A methionine sits amid charged side chains on one helix of the target, a YlbF family regulator from Peptococcaceae. It belongs to the all-helical site where a 90-residue minibinder is modelled to dock.

Target sequence: MLGTGGVKVSLEKIYDMAVELGKAIAETEEFKDMKQSELAIMRNEDAAGLVEKLNNAKRGVERKKMLGELTEADAIEMGEIEKEVLSNQVVKQSFEANAMFNNFMQKISVKIRDGIREKSDHLV

Starting binder: SSISGIFALPAAKGKNSPGLQFYAYDLMDIAEKKGLDLDDVDDVIKAMKELAKEGPPDYKEIFELTKKKGPKAIRDSAAFLKEFIKELRQ

Every structure and outcome here is a computer prediction, with no experiment to confirm it. Each round changes the current lead, the best binder so far.

Round 1 changes Ser2 to Ala, Lys13 to Pro, Tyr59 to Phe and Glu61 to Lys. Lys13, in helix 1, hydrogen-bonds to target Ser94, and Glu61, in helix 4, forms a salt bridge with target Arg43; the others only graze the target. The variant is predicted to bind less strongly. It has no reliable docked position, perhaps because proline distorts the helix or lysine repels Arg43.

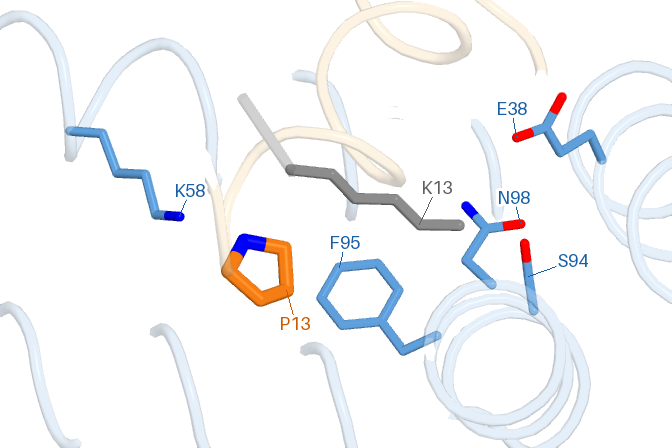
Lys13 to Pro, overlaid on the earlier pose near target Ser94, Phe95 and Asn98, with the old side chain gray, the new orange and target residues blue. Each close-up shows one of several predicted models, with close polar atoms joined by dashes; the text follows the consensus of the predictions, so the two can differ.

Round 2 changes Gly5 to Glu and Asp58 to Ser. Gly5 skims target Glu52, while Asp58 pairs with target Lys35. Computed binding is weaker than the current lead's. The docking is uncertain; either neighbouring negative charges or a lost salt bridge could be responsible.

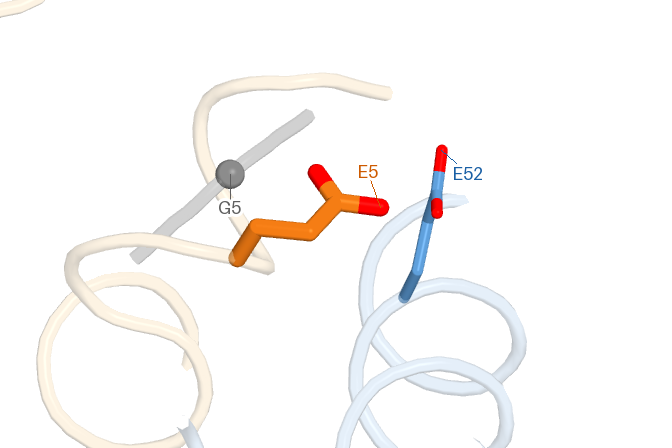
Gly5 to Glu beside target Glu52.

Round 3 changes Ile6 to Val and Pro10 to Tyr in helix 1. Ile6 rests on target Met42, the methionine above, and Pro10 has no consistent partner. One would expect this variant to bind more tightly, and it becomes the current lead. Val6 keeps Met42, both new residues lie against target Glu38, and Tyr10 hydrogen-bonds to it. Removing proline may also steady the helix, though neither change is tested alone.

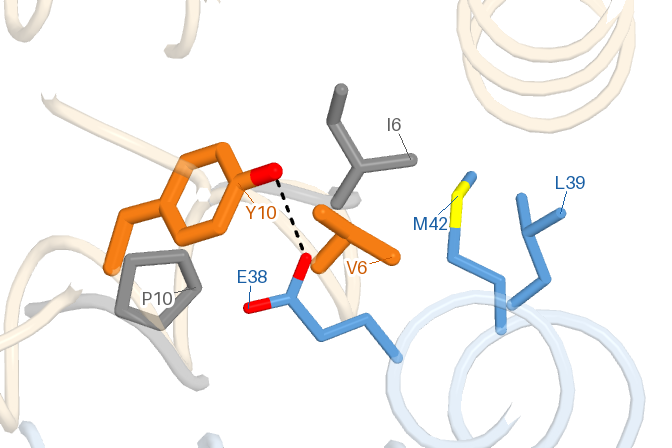
Ile6 to Val and Pro10 to Tyr with target Glu38 and Met42.

Round 4 changes Tyr10 to Lys and Ser17 to His. Tyr10 holds target Glu38, which loop residue Ser17 brushes. With these changes, the predicted interaction is severely undermined. No trustworthy pose emerges, hinting that an opposite charge cannot replace the ring, or that histidine crowds the loop.

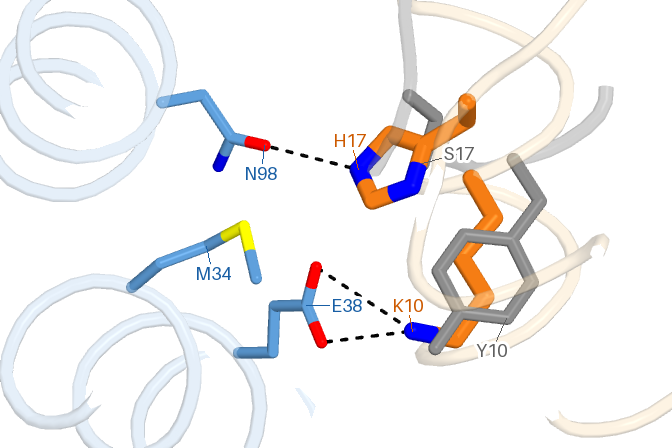
Tyr10 to Lys and Ser17 to His near target Met34, Glu38 and Asn98.

Round 5 changes Leu9 to Met, Ala12 to Arg, Pro18 to Val and Asp58 to Ala. On the target, Leu9 meets Ile41, Val51 and Phe95, Ala12 meets Asn55, Pro18 nestles by Met34 and Phe101, and Asp58 pairs with Lys35. Computed affinity drops sharply. With the placement unresolved, no single change can be blamed.

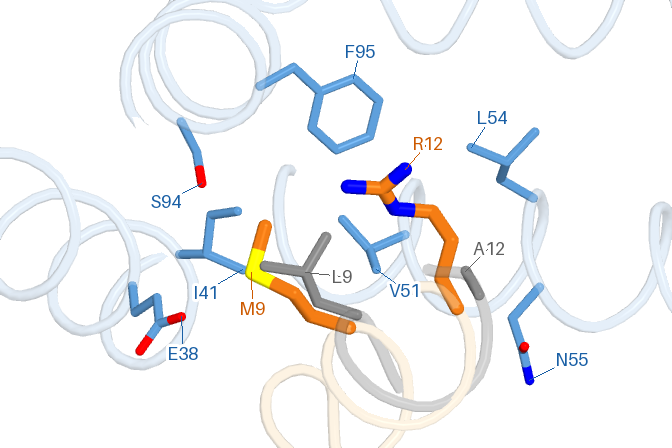
Leu9 to Met and Ala12 to Arg among target Ile41, Val51, Asn55 and Phe95.

Round 6 changes Tyr10 to Phe and Ser17 to Gly, both beside target Glu38. The variant is expected to bind less strongly. Its pose is unclear, but phenylalanine lacks tyrosine's hydrogen-bonding hydroxyl, and glycine may loosen the loop.

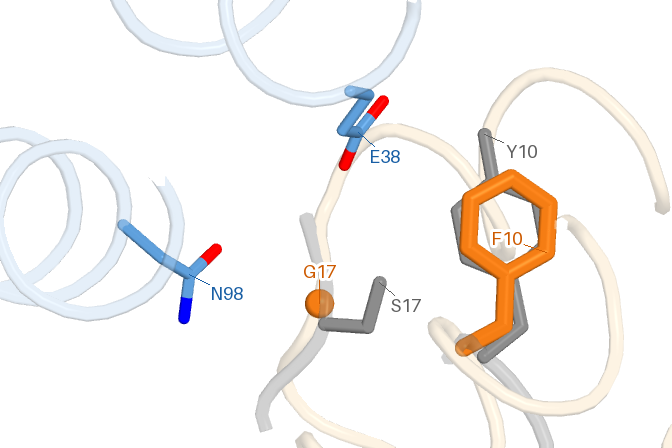
Tyr10 to Phe and Ser17 to Gly near target Glu38 and Asn98.

Round 7 changes Ala11 to Tyr and Thr66 to Asn, positions that lightly touch target Asn55 and Met42 respectively. Modelled binding falls below the current lead's. Tyr11 gains nothing, Asn66 has no steady partner, and binder Asn16 and Pro18 lose target Asn102, which may explain the decline.

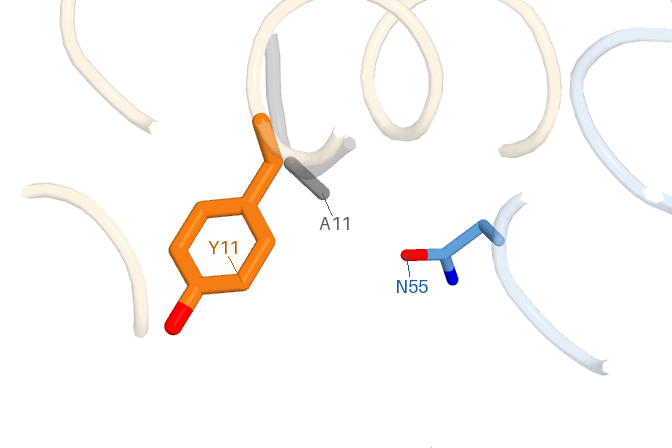
Ala11 to Tyr beside target Asn55.

Round 8 changes only Lys13 to Asn. The lysine lies along target Phe95 and Asn98. One would expect tighter binding, and the change is kept. Asn13 merely grazes those residues, so the contacts do not explain the gain.

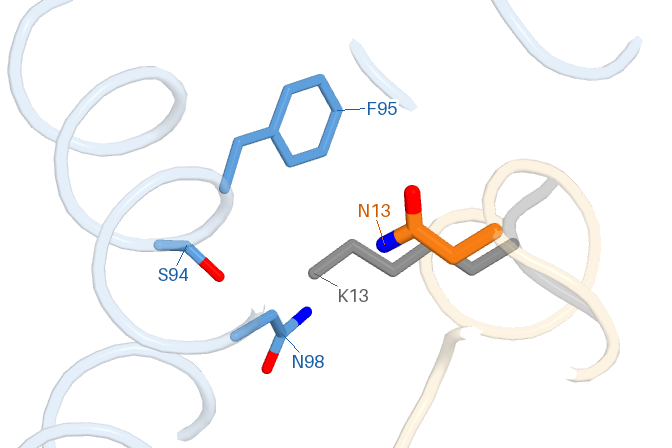
Lys13 to Asn with target Ser94, Phe95 and Asn98.

Round 9 changes Ser1 to Asp, Leu9 to Pro, Tyr10 to Leu and Ile74 to Val. Ser1 hydrogen-bonds to target Arg59 and Tyr10 to target Glu38; Leu9 covers a hydrophobic patch on the target, and Ile74 has no partner. The computed interaction is badly weakened. Pro9 gives up target Val51 and Phe95 for Ala48, and Leu10 loses the hydrogen bond, both plausible costs.

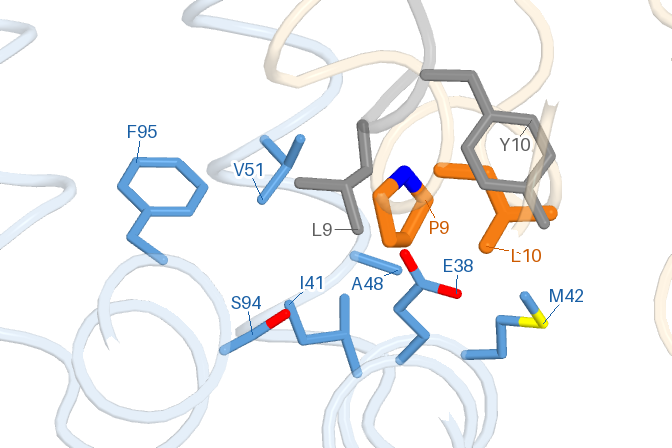
Leu9 to Pro and Tyr10 to Leu among target Glu38, Ile41, Met42 and Ala48.

Round 10 changes Gly5 to Pro, where the backbone hydrogen-bonds to target Glu52. Predicted affinity decreases. Pro5 leans on target Ala48 but loses that bond, probably because proline has no amide hydrogen to donate.

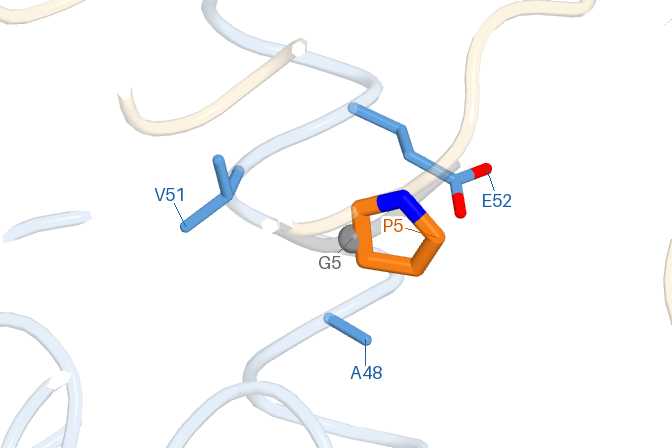
Gly5 to Pro near target Ala48, Val51 and Glu52.

Round 11 changes Val6 to Tyr, Tyr10 to Arg, Ala11 to Leu and Asn16 to Arg. Val6 and Tyr10 share target Glu38, Ala11 skims target Asn55, and Asn16's backbone bonds to target Asn102. The variant is predicted to bind far less strongly. It cannot be placed reliably; added bulk may be the cause.

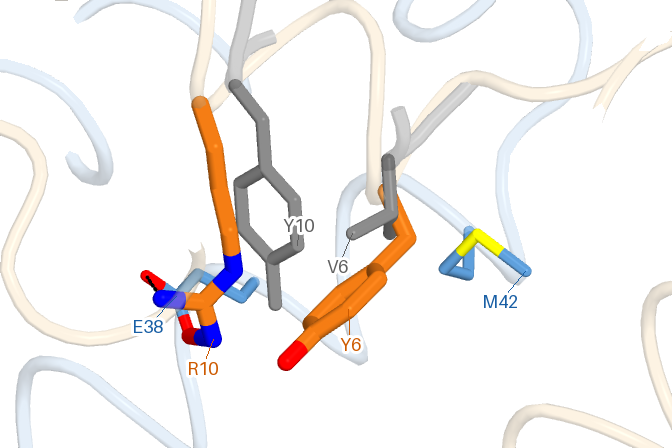
Val6 to Tyr and Tyr10 to Arg with target Glu38 and Met42.

Round 12 changes Ala8 to Arg, Pro18 to Tyr and Glu61 to Trp. Ala8 sits against target Val51 and Glu52, Pro18 against target Met34 and Phe101, and Glu61 pairs with target Arg43. Modelled binding is much weaker than the current lead's. The pose is unresolved, but all the replacements are larger and may not fit.

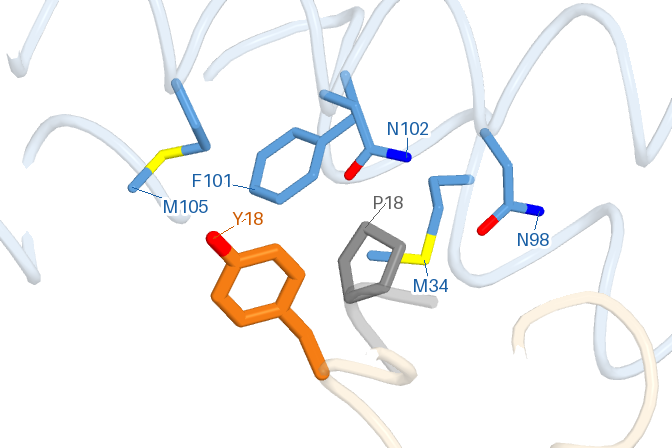
Pro18 to Tyr among target Met34, Asn98, Phe101 and Asn102.

Round 13 changes Gly5 to Asp, again at the backbone bond to target Glu52. One would expect far weaker binding. No dependable pose results. Repulsion from Glu52 would fit the earlier glutamate result too, and limited room could disfavor every replacement tried here.

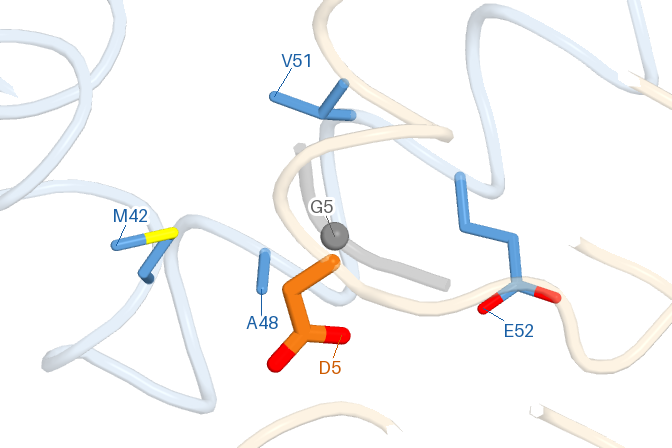
Gly5 to Asp near target Ala48, Val51 and Glu52.

Round 14 changes Ser1 to Leu, Pro18 to Phe and Lys69 to Glu. Ser1 bonds to target Arg59, Pro18 abuts target Phe101, and Lys69 forms a salt bridge with target Glu52. The modelled interaction is greatly undermined. Docking is uncertain, with crowding at position 18 and charge reversal at 69 both suspects.

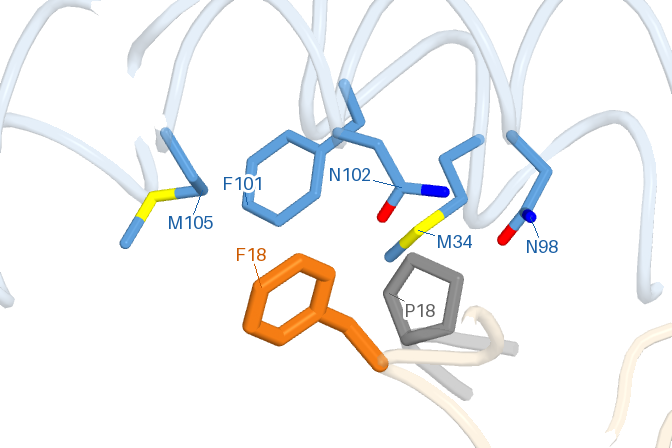
Pro18 to Phe among target Met34, Asn98, Phe101 and Asn102.

Round 15 changes Leu9 to Val, Asn16 to Thr, Phe22 to Leu and Pro56 to Asp. On the target, Leu9 touches Ile41, Val51 and Phe95, Asn16 holds Asn102, and Phe22 covers Phe31, Met34 and Phe101; loop residue Pro56 is unpartnered. Predicted affinity increases, and all these changes carry forward. The pose shifts: Val9 meets target Glu38, Ile41 and Met42, Thr16 hydrogen-bonds to target Asn98, Leu22 keeps Phe31, and Asp56 pairs with target Lys35. Binder Asn13 takes over Tyr10's hydrogen bond to Glu38. The new polar pairings may help, but the credit belongs to the set.

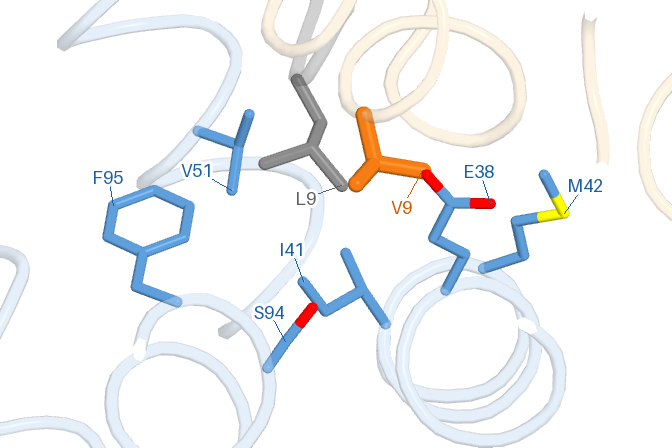
Leu9 to Val among target Glu38, Ile41, Met42 and Val51.

Round 16 changes Val9 to Thr and Leu65 to Asp. Both old residues press on target Met42. The variant is expected to bind much less strongly. It finds no convincing pose, plausibly because polar groups are costly to bury against methionine.

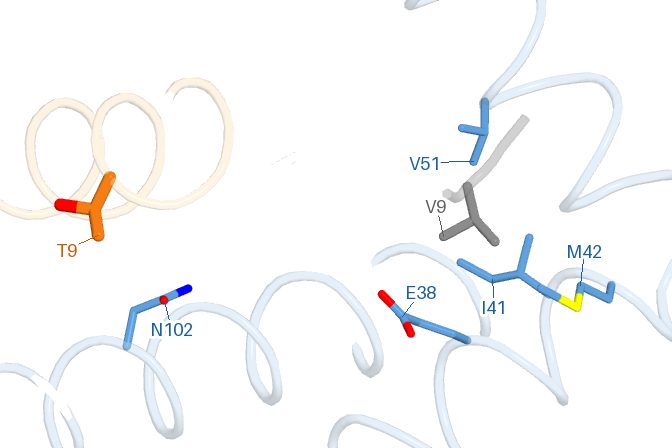
Val9 to Thr, overlaid on the earlier pose near target Glu38, Ile41 and Met42.

Round 17 changes Lys67 to Glu in helix 4, and Ile74 to Val and Asp76 to Glu in helix 5. None consistently touches the target. Computed binding is stronger than the current lead's, so the variant replaces it. The new residues make no steady contacts either, leaving the gain unexplained.

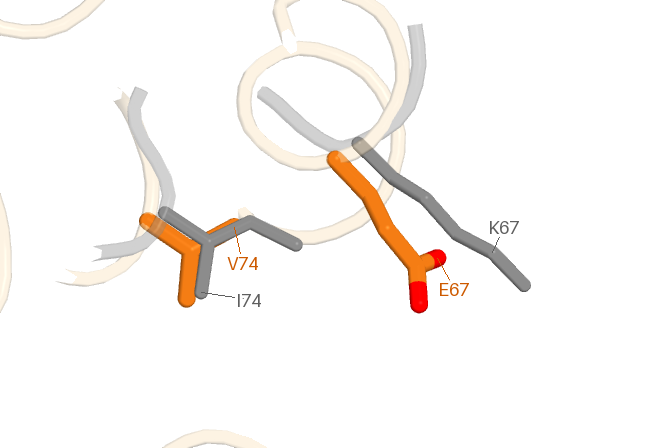
Lys67 to Glu and Ile74 to Val, with no target residue close enough to draw.

Round 18 changes Leu22 to Phe and Met48 to Leu. Leu22 rests on target Phe31, while Met48, in helix 3, has no target partner. One would expect weaker binding. Phe22 still meets Phe31 and Leu48 stays out of contact, so the interface offers no clear reason.

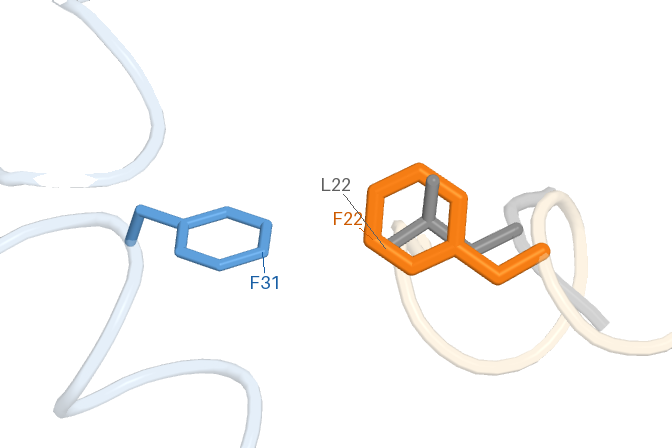
Leu22 to Phe beside target Phe31.

Round 19 changes Ala11 to Ile, Ser17 to Arg, Glu61 to Gln and Ile62 to Val. On the target, Ala11 brushes Asn55, Ser17 now hydrogen-bonds to Glu38, Glu61 pairs with Arg43, and Ile62 covers Leu39 and Met42. The predicted interaction is heavily undermined. No reliable pose remains; neutralizing the salt bridge or crowding the loop could contribute.

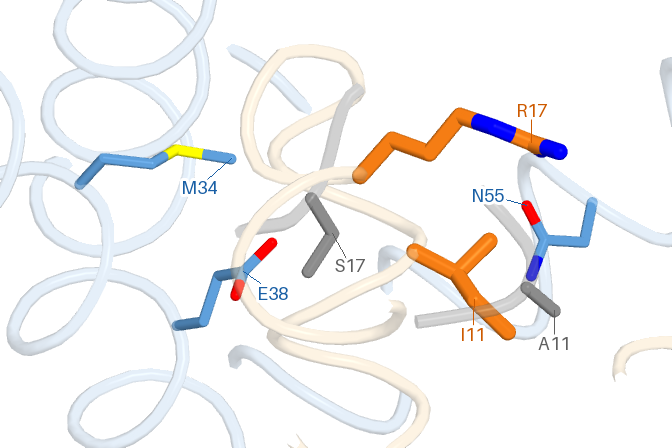
Ser17 to Arg and Ala11 to Ile, overlaid on the earlier pose near target Met34, Glu38 and Asn55.

The best design is that of round 17, which also carries the changes of rounds 3, 8 and 15. It is predicted to bind far better than the start, with a confidently modelled interface.

Final binder: SSISGVFAVYAANGKTSPGLQLYAYDLMDIAEKKGLDLDDVDDVIKAMKELAKEGDPDYKEIFELTEKKGPKAVRESAAFLKEFIKELRQ

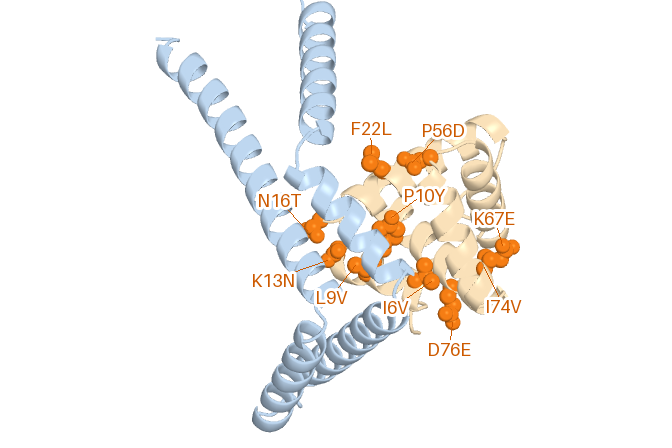
The final complex, target pale blue and binder pale orange, with side chains that differ from the start as orange spheres.

The predictions favor a binder that surrounds target Met42 with nonpolar surface, supplied by Val6, Val9, Tyr10, Ile62 and Leu65. Compact residues suit the flanks, with Ala8 against target Val51 and Pro18 against target Phe31, Met34 and Phe101, joined at Phe31 by Leu22. Short polar side chains provide hydrogen bonds, Asn13 and Ser17 to target Glu38 and Thr16 to target Asn98. Acids answer the positive charges, Asp56 and Asp58 at target Lys35 and Glu61 at target Arg43.

Single changes argue for keeping Gly5 and preferring Asn13 to lysine. Less certainly, because the changes come in groups, the predictions disfavor bulky residues at binder positions 8, 17 and 18, positive charge at 10, polar replacements against Met42, and loss of the acids at 58 and 61.